Substitutions in a minibinder against sigma factor YlaC

The target is the RNA polymerase sigma factor YlaC from Paenibacillaceae.

Target sequence: MVMAVKQDGKENPSVAIETDYYEARDFPELYDEYFDRVNRYLRCRVHSSWDADDLTTSVFLKALEKFDQYSRRSPFASWIFRIAHNTFIDFVRKVREYPTEAEELLFIEADDEYQPELRVLSKEEMTLLRTRLNMLSQDQRDVLTLRFFADLKISQVAEVLGKSESSVKMISHRGIKVLQSFYEEGDRHEG

Starting binder sequence: MKEDLKKMFSLQLSKFENGKVSKRRFTAFMSEFFKFLSDYPDDPEIVEMAKKYKKETDEALKKH

The two are predicted to dock like this:
């Protein structure tokens, strides 16, 4: 049942290729379905939940602008997380190049409002997670966050990062070993 | 694109009015949404969309 016979708005241009049905849904449905996954991924990558929320919206607006070019030969997950990863990289580069703007952002409003779609981790848990992620190399962090917070398969992570699957597997293995050293050090709260 | 922009806006507004998204996330969405629309100053439909939706956004935030 891989071809998931969706009766997506048949306003589609009727291109008769098997991959046209790969994710045969309109953009608003895909936006609604993937919003939480993209936001969770970005919240683990950036320190400020305000920035993560802004970036999440930016990701989907960029995706909308390019949606007519999405060939549907690859899963939407791979496509959207490539945009998310690139948006994150641009954000980090921009902050490094223009640090003055970053210092002006003083948000008074708390970000711990109840948000059902974000019940996975508390603020304290996210801080600890970020600390542990910062111990990873850049490649390890990229691979592991896409694997575990974007819930991507190795092949999808490879596509997003432009790496071979064997490279992704090796980076993932090494990153897990680094994380395991932290868990064994604090193993007493595994249960 | 324009129809999808309208649907995205309507979805977020509805979520906010129904308490499904916080004021903070709604404001973050709208900030980026209007920034995106401002990148198309030569498209009269997008310019009009921005004017209309900014008024609706302000009204929604005022009620909340």
């Amino acid at each position: 049942m891989v071809m998931a016979v969706k009766q997506d708005g048949k306003e589609n241009p009727s291109v008769a290729i098997e991959t046209d049905y790969y994710e045969a849904r309109d953009f608003p449905e895909l936006y609604d379905e993937y919003f939480d996954r993209v936001n969770r991924y970005l919240r683990c990558r950036v320190h400020s939940s305000w920035d993560a929320d802004d970036l999440t919206t930016s990701v989907f607006l960029k995706a909308l602008e390019k949606f007519d070019q999405y060939s549907r030969r690859s899963p939407f997950a791979s496509w959207i997380f490539r945009i998310a990863h690139n948006t994150f990289i641009d954000f980090v580069r921009k902050v490094r190049e223009y640090p003055t703007e970053a210092e002006e952002l003083l948000f008074i409003e708390a970000d711990d409002e109840y948000q059902p779609e974000l019940r996975v981790l508390s603020k304290e848990e996210m801080t600890l997670l970020r600390t542990r992620l910062n111990m990873l190399s850049q490649d390890q962090r990229d691979v592991l966050t896409l694997r575990f917070f974007a819930d991507l398969k190795i092949s999808q992570v490879a596509e997003v990062l432009g790496k071979s699957e064997s490279s992704v597997k090796m980076i993932s293995h090494r990153g897990i070993k680094v994380l395991q050293s932290f868990y064994e050090e604090g193993d007493r709260h595994e249960g | 694109m324009k129809e999808d922009l309208k649907k995205m806006f309507s979805l977020q507004l509805s979520k906010f009015e129904n308490g499904k998204v916080s004021k903070r996330r709604f404001t973050a969405f709208m900030s980026e949404f209007f920034k995106f629309l401002s990148d198309y100053p030569d498209d009269p439909e997008i310019v009009e969309m921005a004017k209309k939706y900014k008024k609706e956004t302000d009204e929604a935030l005022k009620k909340h």

All structures and binding effects here are computed, with a model scoring each interface, and none is measured.

1. We begin with Arg24Thr, in the binder's second helix, and predicted affinity is about unchanged. Arginine rests against target Trp50, with a hydrogen bond to Ser49 and a salt bridge to Asp53, but it also lies near the target's positively charged Arg43. Threonine keeps only the Trp50 contact. Relief from repulsion may offset the lost bonds, and the starting design remains the parent sequence, the one we build on.

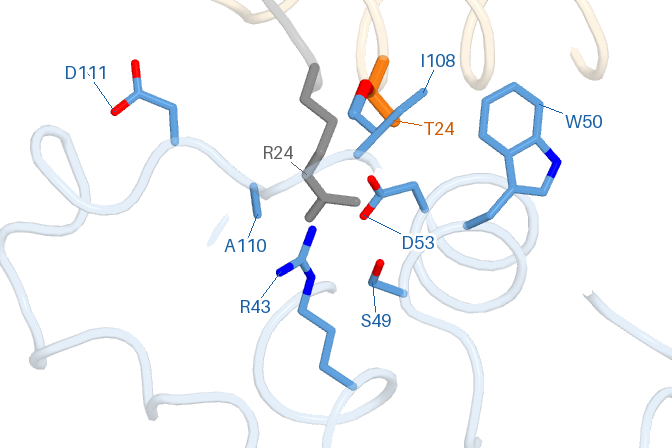
Arg24Thr, with the old side chain in gray, the new one in orange, and target residues including Arg43, Ser49, Trp50 and Asp53 in blue. Only one of the repeated predictions is pictured each time, with dashes for its possible hydrogen bonds; a bond that most other predictions lack is treated as absent in the text.

2. Asp4Ser, in the first helix, is expected to help. Aspartate lies against target Leu64, while serine touches both Leu64 and Pro28, although binder Met1 loses contact with target Glu65. A small, neutral side chain probably suits these nonpolar neighbors better than a carboxylate, which is costly to remove from water. Ser4 joins the parent sequence.

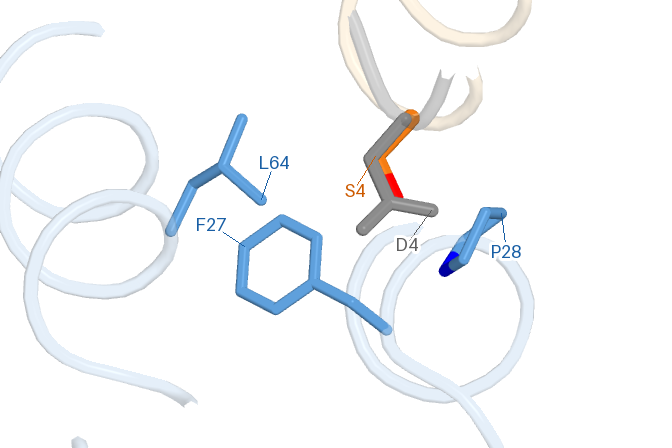
Asp4Ser beside target Phe27, Pro28 and Leu64.

3. With Glu32Val, in the second helix, predicted affinity falls. Glutamate contacts target Asp54 and Thr57, despite sharing the aspartate's charge, and valine retains only Thr57. The binder also shifts, separating its Leu11 from target Tyr31 and breaking the salt bridge between its Arg25 and target Asp53. Those losses may outweigh the removal of repulsion, and Glu32 stays.

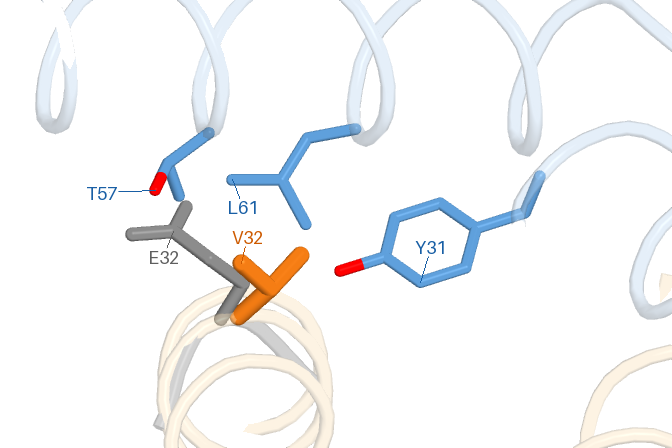
Glu32Val near target Tyr31, Thr57 and Leu61, with the old binder overlaid on the new pose.

4. The next step, Phe29Pro, is inferior by the score. In the second helix, phenylalanine sits against target Thr57, whereas proline only grazes Thr57 and Asp54. Proline also lacks the backbone amide hydrogen that a helix relies on, so the cost could come from both poorer packing and a disturbed helix. We keep Phe29.

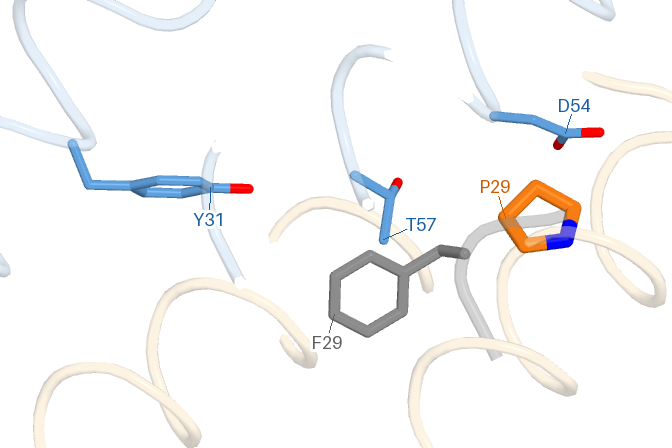
Phe29Pro with target Tyr31, Asp54 and Thr57.

5. Ser4Tyr takes us back to the first helix, and predicted affinity falls sharply. Serine fits against target Pro28 and Leu64, but with tyrosine the binder cannot be placed reliably, so there are no new contacts to interpret. The ring may be too bulky for a site that accommodates aspartate and serine. The substitution is dropped.

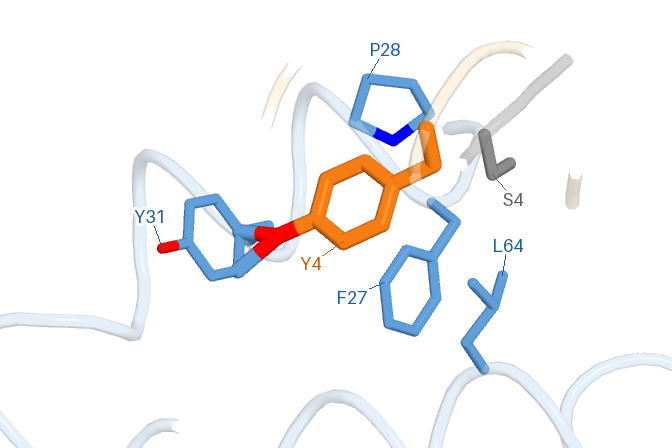
Ser4Tyr with target Phe27, Pro28, Tyr31 and Leu64.

6. One position along, Leu5Tyr is expected to hurt. Leucine makes a hydrophobic contact with target Leu64, while the tyrosine variant has an uncertain position on the target. A larger, more rigid side chain with a polar tip might fit poorly here, but no dependable contacts confirm that. The parent sequence retains Leu5.

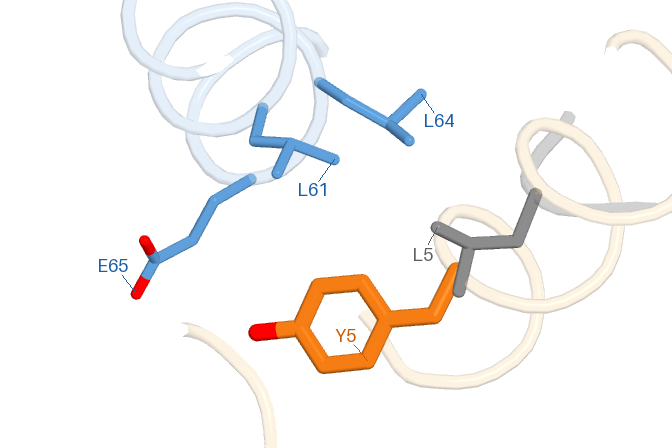
Leu5Tyr near target Leu61, Leu64 and Glu65.

7. Ala28Glu, in the second helix, lowers predicted affinity. Alanine only brushes target Asp53 and Asp54, and glutamate brings a negative charge close to Asp54. Repulsion is the likely cost, and a new contact between binder Ser4 and target Phe27 apparently does not compensate. The parent sequence is unchanged.

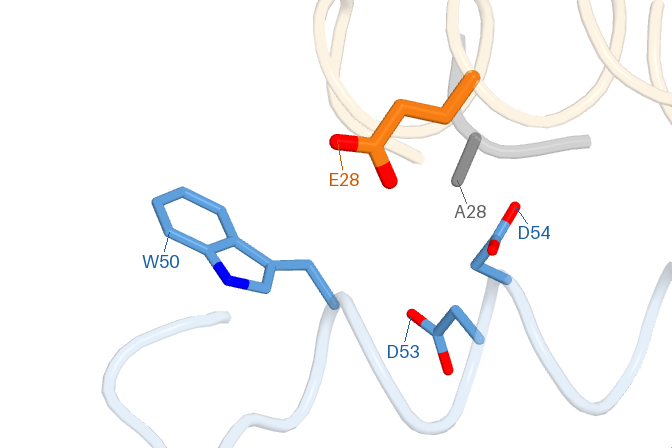
Ala28Glu beside target Trp50, Asp53 and Asp54.

8. At the same position, Ala28Ser is superior by the score. Where alanine hardly reaches the target, serine forms hydrogen bonds to the backbone and side chain of target Asp54, though binder Leu11 loses touch with target Tyr31. Taken with the glutamate result, this suggests that the acidic patch prefers a small, neutral hydrogen bond donor. Ser28 is carried forward alongside Ser4.

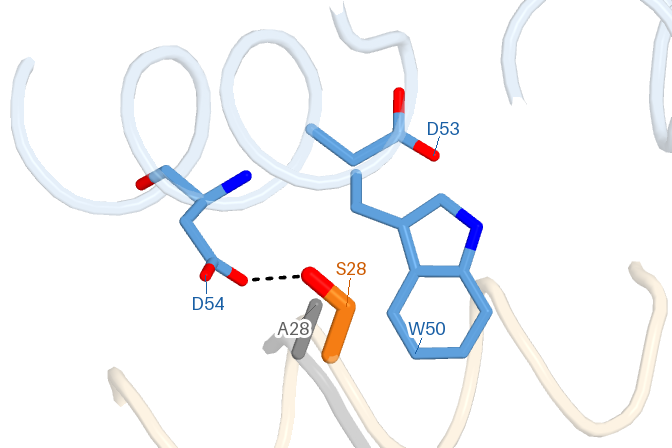
Ala28Ser beside target Trp50, Asp53 and Asp54.

9. Val21Ile, in the loop between the first two helices, leaves predicted affinity essentially where it is. Both side chains make only glancing contact with target Tyr114, so the extra carbon seems to find little to bury against. Val21 stays.

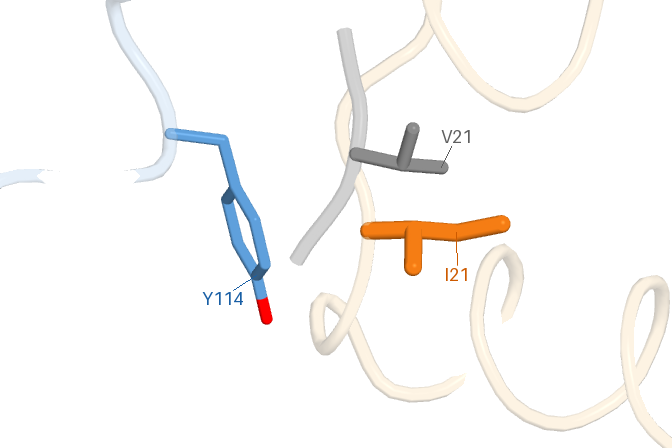
Val21Ile near target Tyr114.

10. Glu32Val returns, now on the parent sequence containing Ser28, and predicted affinity rises. Valine preserves glutamate's contacts with target Asp54 and Thr57, adds Ser58, and removes the negative charge beside Asp54. Binder Met1 regains target Glu65, while binder Ser28 loses its bond to the backbone of target Asp54. Ser28 is the only sequence difference from step 3, so it may steady the helix enough for valine to pay off. The same substitution can thus have opposite predicted effects in different backgrounds. Val32 enters the parent sequence.

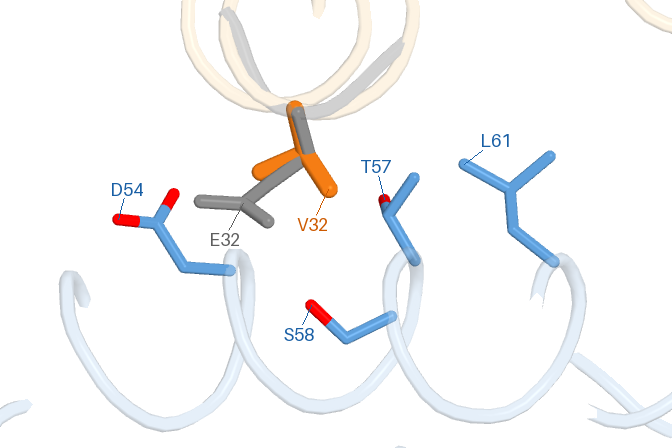
Glu32Val with target Asp54, Thr57, Ser58 and Leu61.

11. Leu11His, in the first helix, is expected to hurt a great deal. In the current parent sequence, leucine again lies against target Tyr31. Histidine instead contacts target Pro28 and Asp32, forming a hydrogen bond to the latter. That bond, which must compete with water, is probably a poor exchange for hydrophobic contact with the tyrosine ring. We keep Leu11.

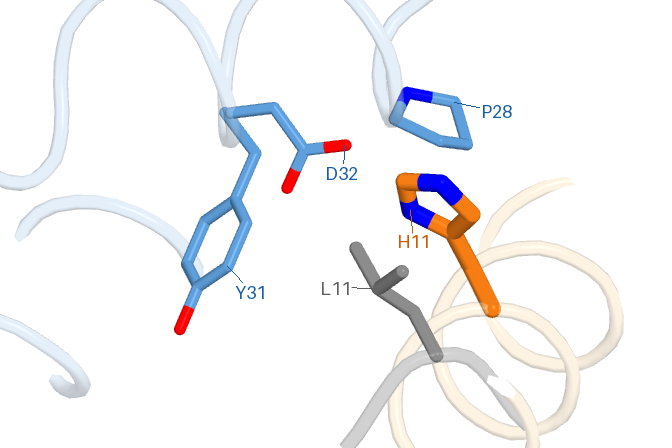
Leu11His with target Pro28, Tyr31 and Asp32.

12. With Arg24Tyr, the design is inferior by the score. At this stage arginine's only contact is with target Trp50, and tyrosine has the same partner. Binder Ser28 even recovers its bond to the backbone of target Asp54, so the contacts do not explain the decline. Tyrosine is not retained.

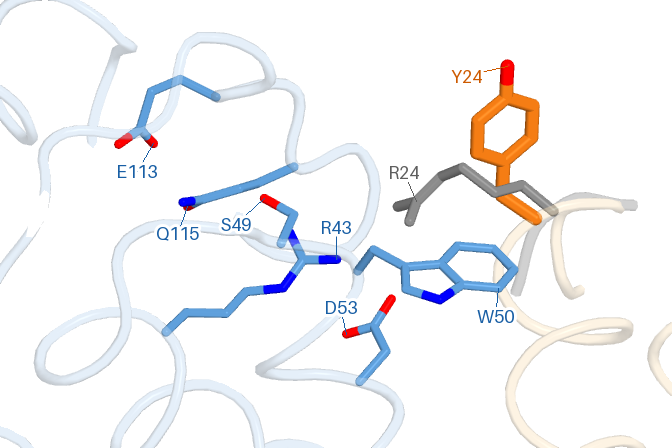
Arg24Tyr among target residues including Arg43, Ser49, Trp50 and Asp53.

13. Arg24Gln changes the same site, and predicted affinity rises. Glutamine keeps the packing against target Trp50 and adds hydrogen bonds to Ser49, Trp50 and Asp53. Nearby, binder Ser22 gains hydrogen bonds to target Glu117, and binder Arg25 meets target Phe35 while giving up its salt bridge to target Asp53. Binder Met1 also loses target Glu65. A neutral amide can both donate and accept hydrogen bonds without repelling target Arg43, which may explain its advantage, since threonine and tyrosine are also neutral but make no such bonds here. Gln24 joins the parent sequence.

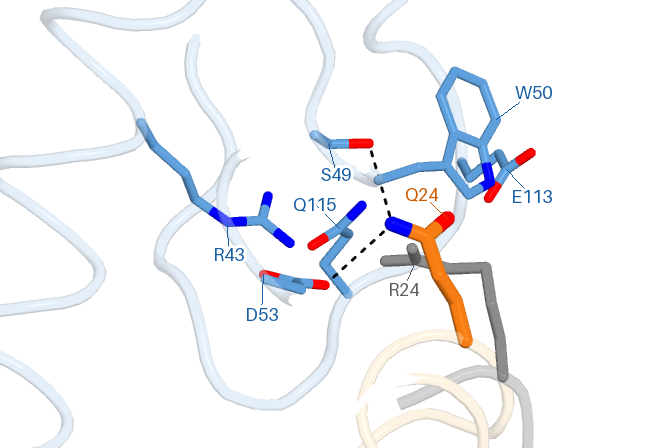
Arg24Gln among target residues including Arg43, Ser49, Trp50 and Asp53.

14. In the first helix, Leu5Met is expected to hurt. Leucine sits against target Leu64, which methionine scarcely touches, and farther away binder Ser22 loses its hydrogen bonds to target Glu117. Considering tyrosine as well, leucine's compact, branched shape seems to fit better than either a flexible chain or a ring. Leu5 stays.

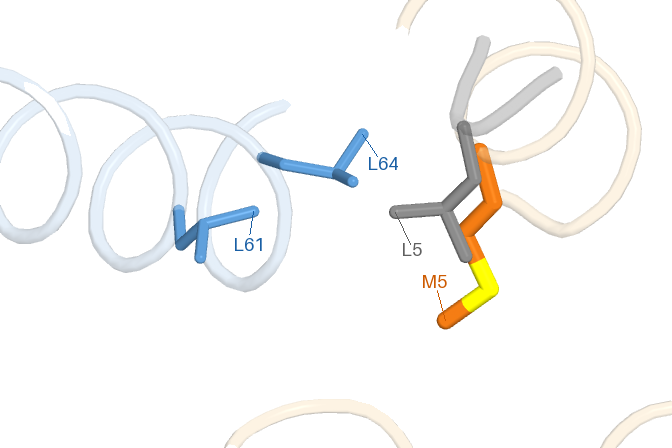
Leu5Met near target Leu61 and Leu64.

15. Lys20Met, in the connecting loop, makes no appreciable difference to predicted affinity. Lysine and methionine both merely skim target Pro116 and Glu117, suggesting that the charge at this position contributes little. The parent sequence keeps Lys20.

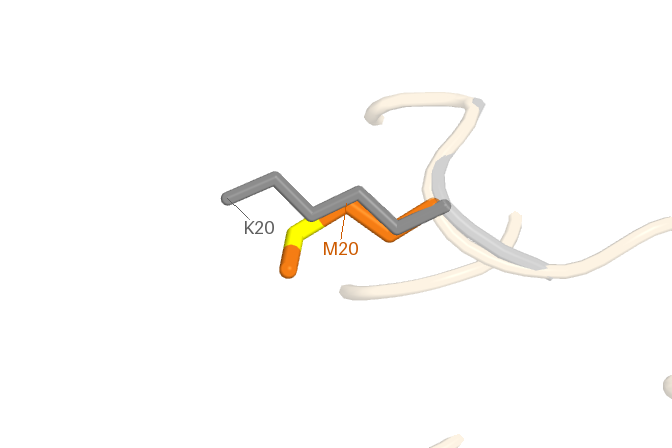
Lys20Met, with no target residue close enough to be drawn.

The best design overall comes from step 13 and carries Asp4Ser+Arg24Gln+Ala28Ser+Glu32Val. It is far superior to the starting design by the score, and its interface is predicted with confidence.

Final binder sequence: MKESLKKMFSLQLSKFENGKVSKQRFTSFMSVFFKFLSDYPDDPEIVEMAKKYKKETDEALKKH

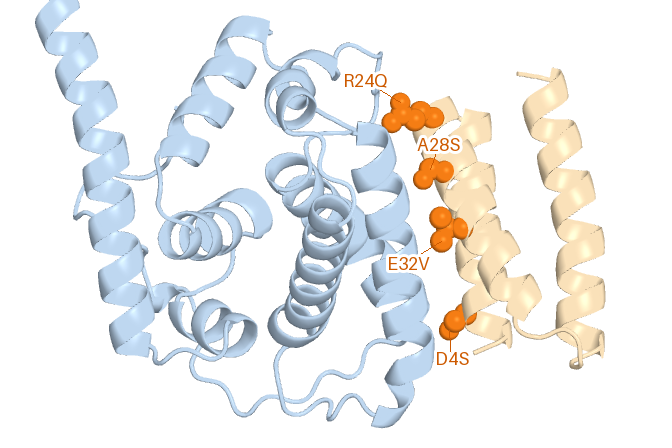
The whole final complex, with the target in pale blue, the binder in pale orange, and side chains that differ from the start as orange spheres.

So what does this target want from a binder? Along the first helix, the predictions favor mostly nonpolar coverage of target Phe27, Pro28, Tyr31, Leu61 and Leu64. On the binder, that means a small, neutral Ser4 and leucines at positions 5 and 11. Several untested binder residues also carry the modelled interface. Met8 and Phe36 supply packing, Gln12 and Tyr40 form hydrogen bonds to target Tyr31 and Glu65 respectively, Lys15 pairs with target Asp32, and Arg25 pairs with target Asp36 and Glu117.

Along the second helix, the predictions favor neutral side chains at three positions facing the target's acidic Asp53 and Asp54. Binder Gln24 offers a hydrogen-bonding amide, Ser28 a small hydroxyl, and Val32 a compact nonpolar group, which is favored only with Ser28 in place. The substitutions tried at binder loop positions 20 and 21 matter little. The predictions argue against tyrosine at binder positions 4, 5 and 24, methionine at 5, histidine at 11, a negative charge at 28, and proline at 29.